Interviewer: The target is a bacterial nucleoside 2-deoxyribosyltransferase: MTYIEALTEFDGPGSSVFLAGGISGTFDWQADVIARLADLPLAILNPRRRNFPMDDPSAAHAQIAWEFQHLQRATAVLFWFPPETLCPIALYELGGRAQIREQPLFVGTHPDYARKLDVEVQLKLARPEVAVVSTTEALAGQVRAWIAGWLKPQE

The starting nanobody, numbered sequentially along its chain, is: QVQLVESGGGLVQAGGSLRLSCAASGYIDPGRAMGWFRQAPGKEREGVAAMLRRSGATLYADSVKGRFTISRDKGKNTVYLQMDSLKPEDTATYYCAAVRLGVPRREDDHWGQGTQVTVSS

In silico complex, binder last:
């Protein structure tokens, strides 16, 4: 696994997965997903930074630009909607990514996520092949199955 | 009716290079990526490389990463596989395919007829 954190550029060959969803005020679910995928031959694009420069006024602009570019560059996008926060920017991003049908999409919502029904109904209509799951474990399992299924024929 | 036609296969010495081409015709659903699979005698067909048509994002098998490069022409109707540093274990029939990457292989996937690549020691 290759780990890429914002604001490091990734434009290399090979599979990549962008980890979209809650950051501020949430459990670090990105770390959990990363640990579950560590053995796979893919790059993880993580917008959650260990050392965000809180006293740099340009930091938000740089972060937003990096996220915009890497959401488009990634082979696949993974969304997690946690129970702690609404994640309005993640909902905005999901709306856009759902319309890019060729880009693999993995979506999970905690059972207590406030807009769970909106996510499920909208995705059923826009991307009926995407099964919304309720745990980060199941979500990481979908990525693992995707890598295995693409590389080898159905058993 | 989708047709995928491969070319560029052949016999090459280990360490050598080949470039495969795949010409696509007909309507391919926007949800499908273009890619390459291979099948050696007595083995299951396996994915080699794939590319999202809109973004150009790529997916590679670990065994070919750094040696093989998938690319496309400006019209995006032709996909290429540049194969460098070839090894005898790369010997296989190579198939062009149009497939959905987010799901397991399906009956409605599109496949070419295949082109033989043989790498001699």
């Amino acid at each position: 696994m290759t780990y890429i954190e914002a604001l490091t550029e990734f434009d290399g060959p090979g599979s990549s997965v962008f980890l979209a969803g809650g950051i501020s005020g949430t459990f670090d679910w990105q770390a959990d997903v990363i640990a579950r995928l560590a053995d796979l031959p893919l790059a993880i694009l993580n917008p959650r930074r260990r050392n965000f420069p809180m006293d740099d006024p340009s930091a938000a602009h740089a972060q937003i630009a990096w996220e915009f570019q890497h959401l488009q560059r990634a082979t696949a996008v993974l969304f997690w909607f946690p129970p702690e926060t609404l994640c309005p920017i993640a909902l905005y991003e999901l709306g856009g990514r759902a319309q890019i049908r060729e880009q693999p999409l993995f979506v999970g919502t905690h059972p207590d996520y406030a807009r769970k029904l909106d996510v499920e109904v909208q995705l059923k209509l826009a991307r009926p092949e995407v099964a919304v799951v309720s745990t980060t474990e199941a979500l990481a399992g979908q990525v693992r199955a995707w890598i295995a299924g693409w590389l080898k024929p159905q058993e | 009716q989708v047709q995928l036609v491969e070319s560029g296969g052949g016999l090459v010495q280990a360490g050598g290079s080949l470039r495969l081409s795949c010409a696509a015709s007909g309507y391919i659903d926007p949800g499908r990526a273009m890619g390459w699979f291979r099948q050696a005698p007595g083995k299951e067909r396996e994915g080699v490389a794939a590319m999202l048509r809109r973004s150009g994002a790529t997916l590679y098998a670990d065994s070919v990463k750094g040696r093989f490069t998938i690319s496309r022409d400006k019209g995006k109707n032709t996909v290429y596989l540049q194969m460098d540093s070839l090894k005898p274990e790369d010997t296989a029939t190579y198939y062009c395919a149009a497939v959905r990457l987010g799901v397991p292989r399906r009956e409605d996937d599109h496949w070419g007829q295949g082109t033989q690549v043989t790498v001699s020691s």

Designer: All structures and binding outcomes here come from a prediction model, not from measurement.

Interviewer: The first step is D29->G/L52->P, in the binder's CDR1 and CDR2. What happens?

Designer: The pair is predicted to destabilize the complex severely. In the starting design, D29 forms a salt bridge with target R101, and L52 rests against target T75, E102 and Q103. The variant has no reliable placement. Glycine gives up the charge and proline constrains the backbone, so either could be responsible. The starting design remains the parent, the design we build on.

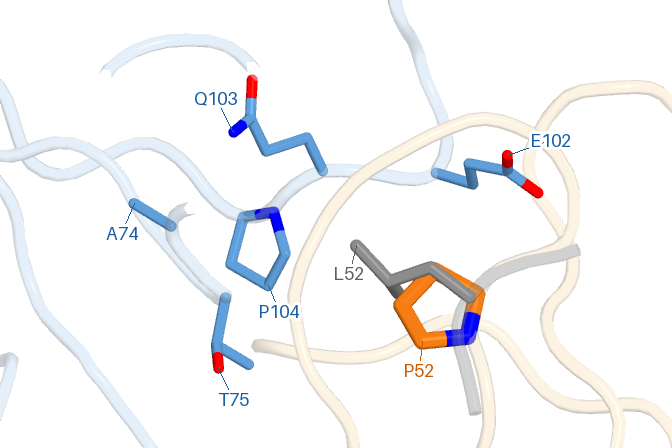
L52->P near target T75, E102 and Q103, with the old side chain gray, the new one orange and target residues blue. Dashes in these pictures mark polar contacts in a single prediction; some don't hold up in repeat predictions, and the text doesn't count them.

Interviewer: What about V103->Q, in CDR3?

Designer: It is superior by the score and becomes the parent. Both valine and glutamine lie against target E129, and the binder's framework F37 gains contact with target P153. A polar amide may be a better neighbor for a carboxylate than valine is, though no new hydrogen bond appears.

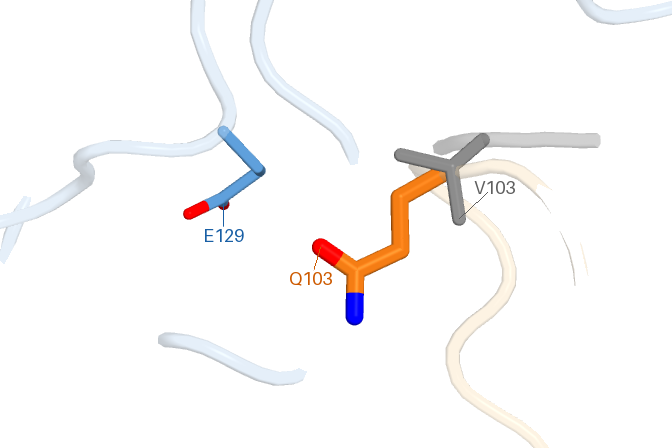
V103->Q beside target E129.

Interviewer: And L59->F, in CDR2?

Designer: That is predicted to destabilize the complex greatly, so the parent stays. L59 nestles against target S15, W146 and W150, whereas with phenylalanine the model cannot settle on a binding mode. A rigid ring may not fit where leucine does.

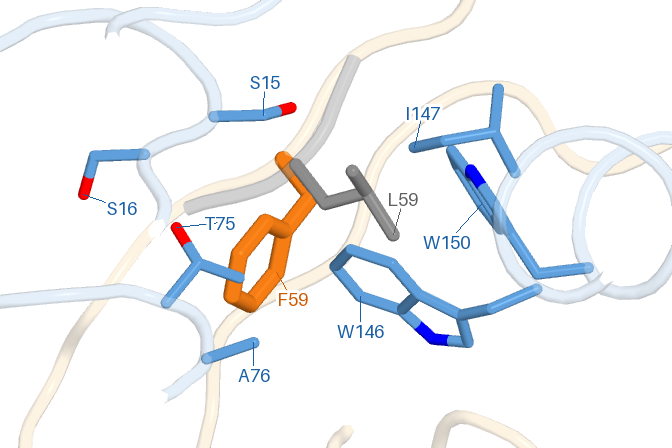
L59->F laid onto the parent's pose, near target S15, W146 and W150.

Interviewer: How does G102->S fare in CDR3?

Designer: It is far superior by the score, and we carry it forward. The glycine only grazes target P104, E129 and W146, while serine sits properly against that P104. A side chain here probably fills unused space, and may also steady the loop.

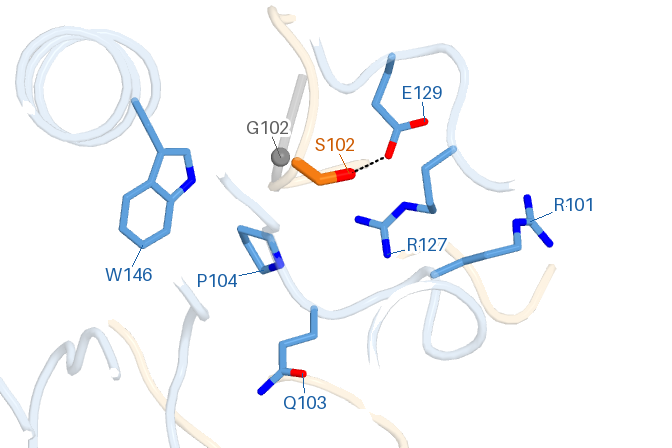
G102->S among target P104, E129 and W146.

Interviewer: What comes of P30->V/G31->A, in CDR1?

Designer: The result is far inferior by the score and is dropped. Both original residues merely brush target R101 and E102, yet the variant cannot be placed with confidence. Such light contacts don't explain the loss. Proline and glycine may set the loop's shape, but the two swaps can't be separated.

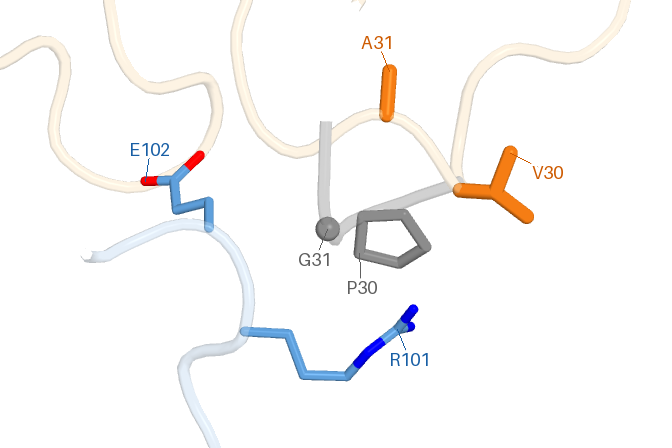
P30->V/G31->A laid onto the parent's pose, near target R101 and E102.

Interviewer: What does T58->S do in CDR2?

Designer: The score is essentially unchanged, and the parent keeps threonine. Serine preserves the hydrogen bonds to target G14 and T75 and adds a backbone bond with target S15, while binder Y60 comes against G14. The extra contacts bring no clear benefit, and threonine's methyl seems dispensable.

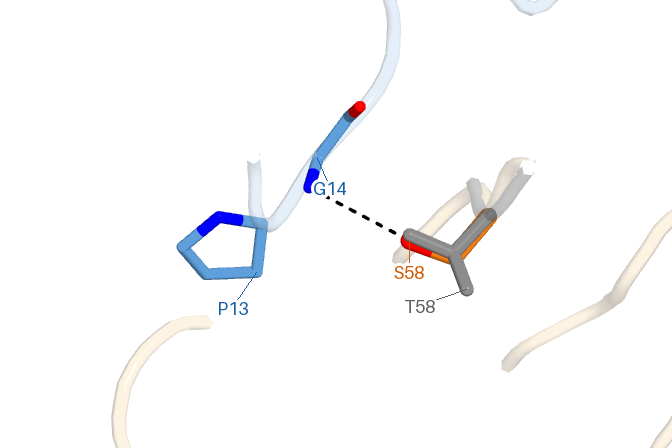
T58->S beside target P13 and G14.

Interviewer: And L52->D?

Designer: It is predicted to destabilize the complex badly, and we leave it. Leucine's packing on target T75, E102 and Q103 gives way to an uncertain arrangement. Aspartate is shorter and would bring a negative charge close to E102, both plausible drawbacks.

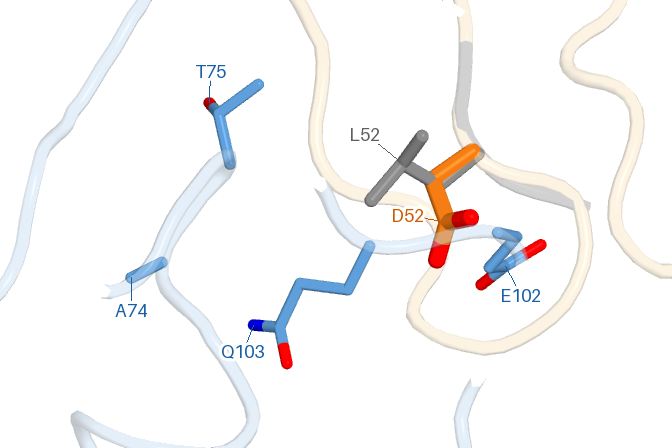
L52->D laid onto the parent's pose, near target T75, E102 and Q103.

Interviewer: What about L59->Y?

Designer: By the score it is much inferior, so leucine stays. In this parent, L59 touches target S15, T75, W146 and W150, and tyrosine yields no trustworthy pose. Both rings tried here lose heavily, which suggests limited room beside the tryptophans.

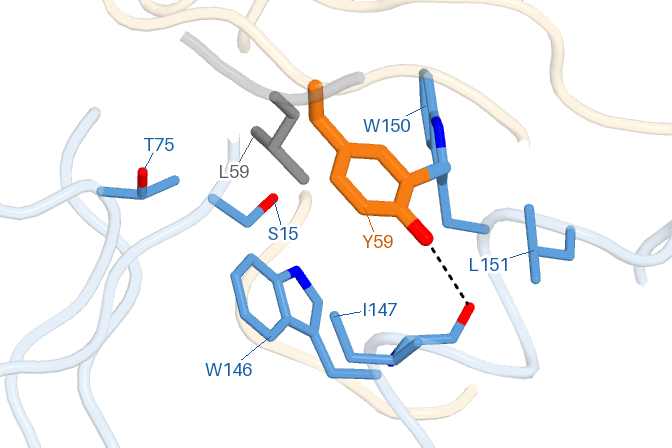
L59->Y near target S15, T75, W146 and W150.

Interviewer: How does L52->I compare?

Designer: It is far inferior by the score and is not kept. Of leucine's three target partners, isoleucine retains only E102. Binder R53 and R54 also lose their backbone hydrogen bonds to E102, and R54 leaves target I100. A new contact between binder A57 and target T75 doesn't compensate. Since isoleucine is just as large and greasy, leucine's shape seems to matter, perhaps by positioning the neighboring backbone.

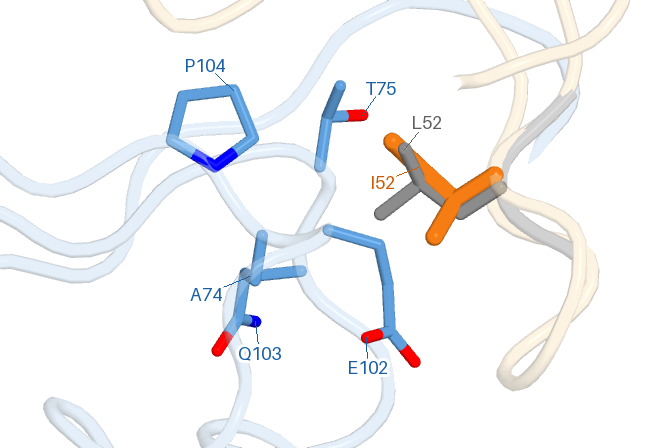
L52->I near target T75, E102 and Q103.

Interviewer: What happens with T58->S/S102->W?

Designer: Together they are predicted to stabilize the complex, giving a new parent. Binder residue 102 trades contact with target P104 for packing on target E129. Binder L101 takes up that P104, and binder Q103 shifts from E129 to target Q154. In CDR2, S58 keeps a bond to target G14 but not to T75, which A57 now touches, and S55 loses its bond to target E102. Binder R100 also no longer sits near the like-charged target R101. Because T58->S alone was neutral, tryptophan's broad ring is the likelier source of the gain, though the swaps may cooperate.

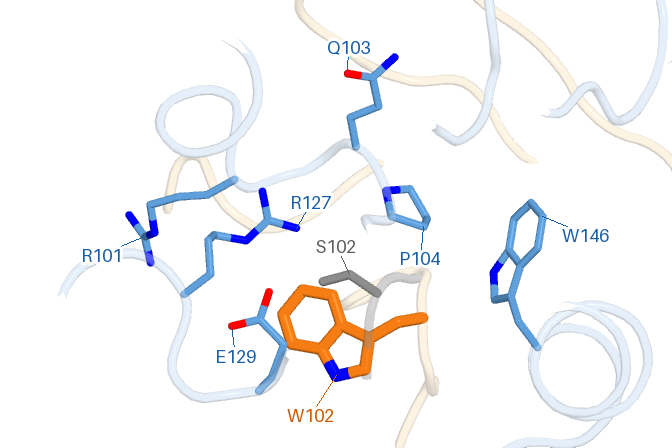
S102->W among target P104, E129 and W146.

Interviewer: And S58->D?

Designer: It is about level by the score, so serine stays. Aspartate still hydrogen-bonds to the backbone of target G14, touches target P13 and restores the backbone bond to target T75, while binder A57 loses its T75 contact. The position appears to accept several small polar residues.

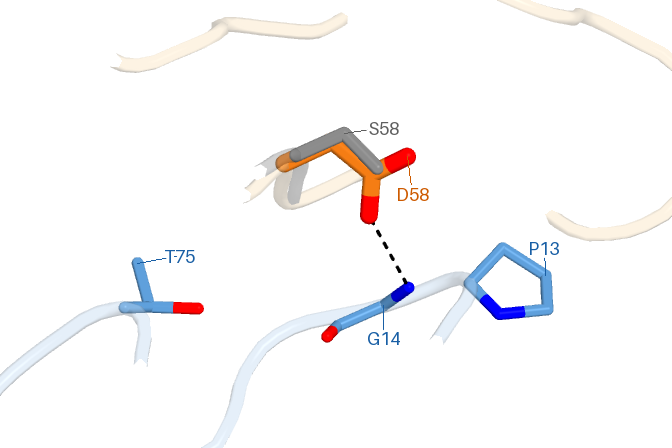
S58->D beside target P13, G14 and T75.

Interviewer: What about R53->L/E107->Y, across CDR2 and CDR3?

Designer: A large destabilization of the complex is predicted, and the parent stands. Binder R53 bonds through its backbone to target E102, and binder E107 sits near the like-charged target E155. Removing that repulsion might seem useful, but the variant has no dependable pose, and neither swap can be singled out.

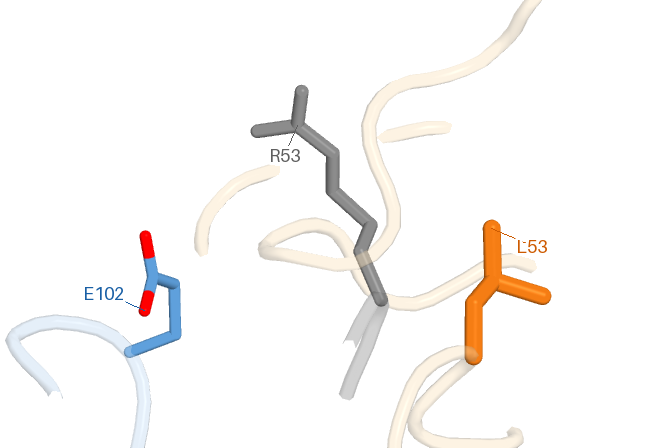
R53->L beside target E102.

Interviewer: How about R53->Y/P104->G?

Designer: This pair is far inferior by the score, and we discard it. Besides R53's bond to target E102, the parent has binder P104 lying against target W150 and P153 and making a backbone bond with target Q154. The variant's placement is unresolved. Glycine would remove both the ring's packing and its stiffness, but the tyrosine may share the blame.

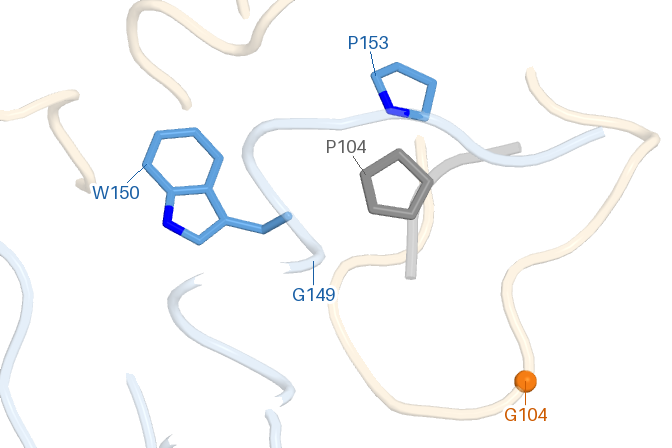
P104->G laid onto the parent's pose, near target G149, W150 and P153.

Interviewer: What does R32->S do in CDR1?

Designer: It is predicted to destabilize the complex sharply, so arginine is retained. R32 makes only glancing contact with target E102, yet with serine no convincing pose emerges. The contacts don't account for this. Arginine might support the binder's own loops or offer longer-range attraction to the glutamate.

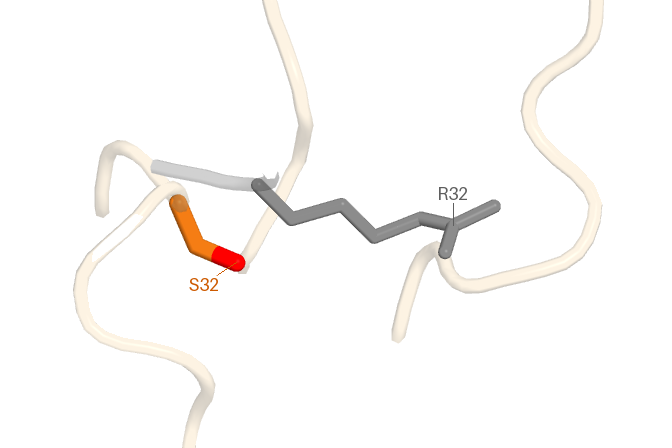
R32->S, with no target residue close enough to be drawn.

Interviewer: And A50->M/A57->G, both in CDR2?

Designer: They are much inferior by the score and are set aside. A50 skims target W150 and A57 rests on target T75, while the variant's position is uncertain. Methionine might crowd the tryptophan, or glycine might loosen the loop as it gives up the methyl contact.

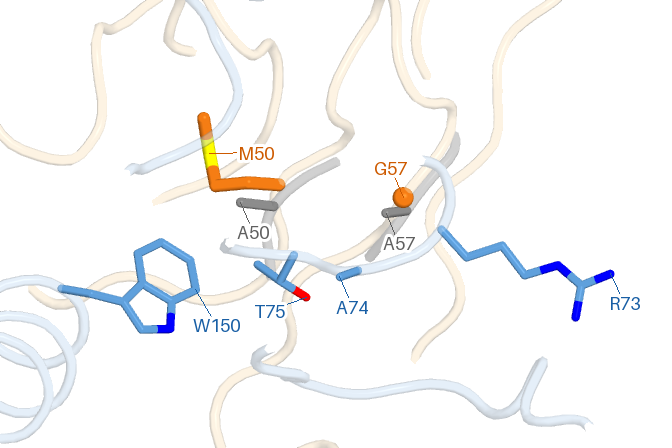
A50->M/A57->G near target T75 and W150.

Interviewer: What comes of P30->S/R53->L?

Designer: The complex is predicted to be strongly destabilized, and the parent is unchanged. P30 lightly touches target R101 and E102, and R53 bonds to the latter, but the variant finds no credible pose. Every pair replacing R53 has lost heavily. Its charge may suit the nearby glutamate, although its hydrogen bond uses the backbone and it has not been swapped alone.

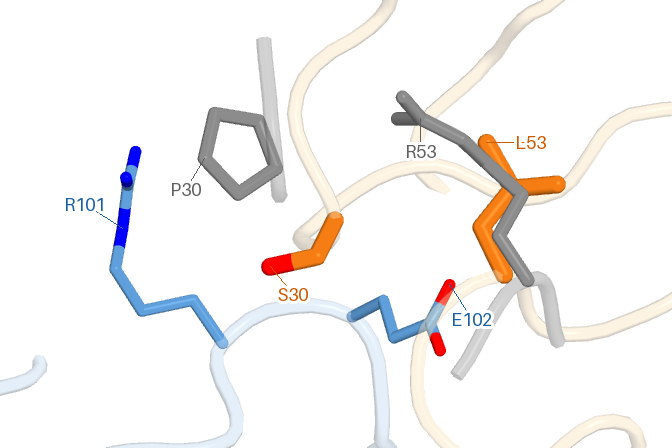
P30->S/R53->L laid onto the parent's pose, near target R101 and E102.

Interviewer: How does A57->Y fare?

Designer: By the score it is far inferior, so we keep alanine. The small methyl fits against target T75, whereas tyrosine leaves the model unsure where the binder sits. The ring is probably too bulky for this spot.

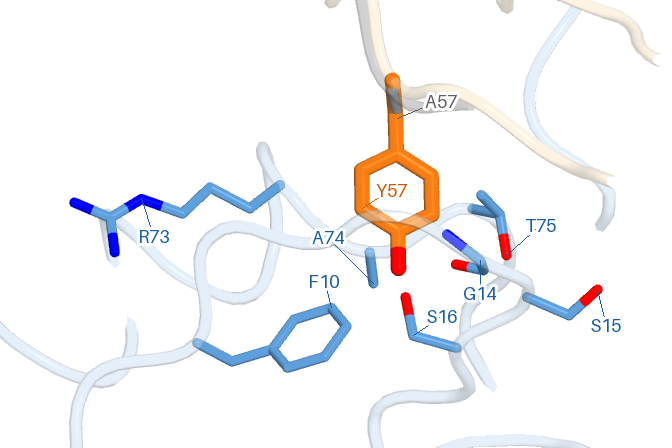
A57->Y laid onto the parent's pose, near target G14, S15, R73 and T75.

Interviewer: And P30->S by itself?

Designer: It is inferior by the score, though less drastically, and is not adopted. Where proline hardly meets the target, serine hydrogen-bonds to target R101 and makes a backbone bond with target E102. Those gains may be outweighed by losing proline's rigidity. The milder loss also suggests that R53->L contributed to the larger one when they were paired.

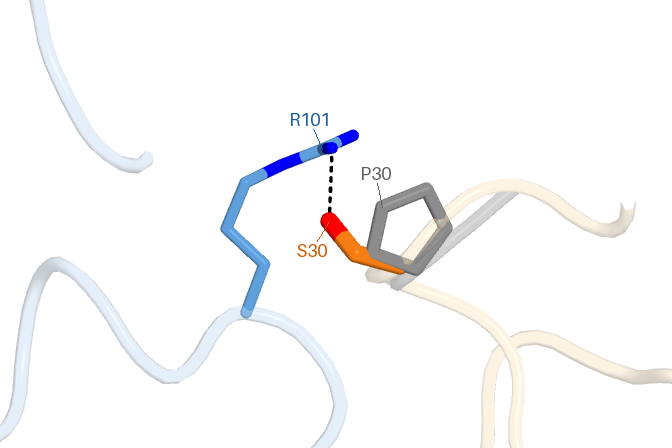
P30->S beside target R101.

Interviewer: Which design comes out best overall?

Designer: The one carrying T58->S/G102->W/V103->Q relative to the start. It is far superior to the start by the score, and its interface is predicted with confidence: QVQLVESGGGLVQAGGSLRLSCAASGYIDPGRAMGWFRQAPGKEREGVAAMLRRSGASLYADSVKGRFTISRDKGKNTVYLQMDSLKPEDTATYYCAAVRLWQPRREDDHWGQGTQVTVSS

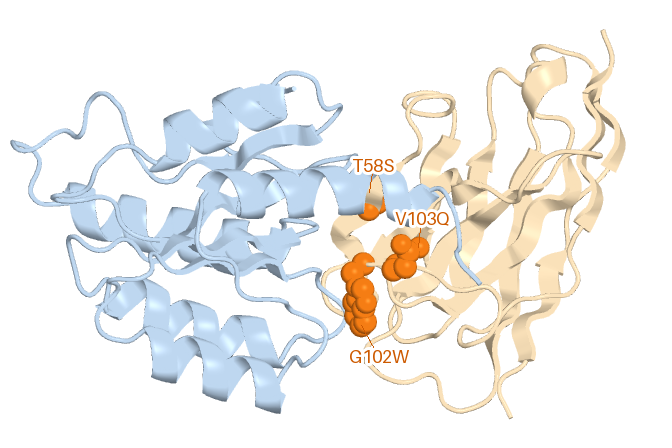
The whole final complex, with the target pale blue, the binder pale orange and side chains that differ from the start as orange spheres.

Interviewer: So what does this target want from a binder?

Designer: The predictions favor keeping CDR2 closely fitted. That means leucine at 52 against target T75, E102 and Q103, leucine at 59 against target S15, T75 and W150, and a small alanine at 57. Binder R53 and R54 supply backbone bonds to target E102, while position 58 tolerates threonine, serine or aspartate beside target G14.

In CDR3, where the gains arise, they favor a side chain over glycine at 102, with tryptophan against target E129 in the best design, and glutamine over valine at 103. Binder L101, P104 and R106 engage the target's stretch from W146 to Q154, helped by framework F37, G47 and W111. In CDR1, the best design retains D29's salt bridge to target R101, along with P30 and R32.

The predictions argue against aromatic rings at 57 or 59 and against aspartate or even isoleucine at 52. Replacing D29, G31, A50, R53, P104 or E107 calls for caution, though that evidence comes only from paired swaps. They also warn against assuming that a lightly touching residue is free to change, or that extra hydrogen bonds make a better design.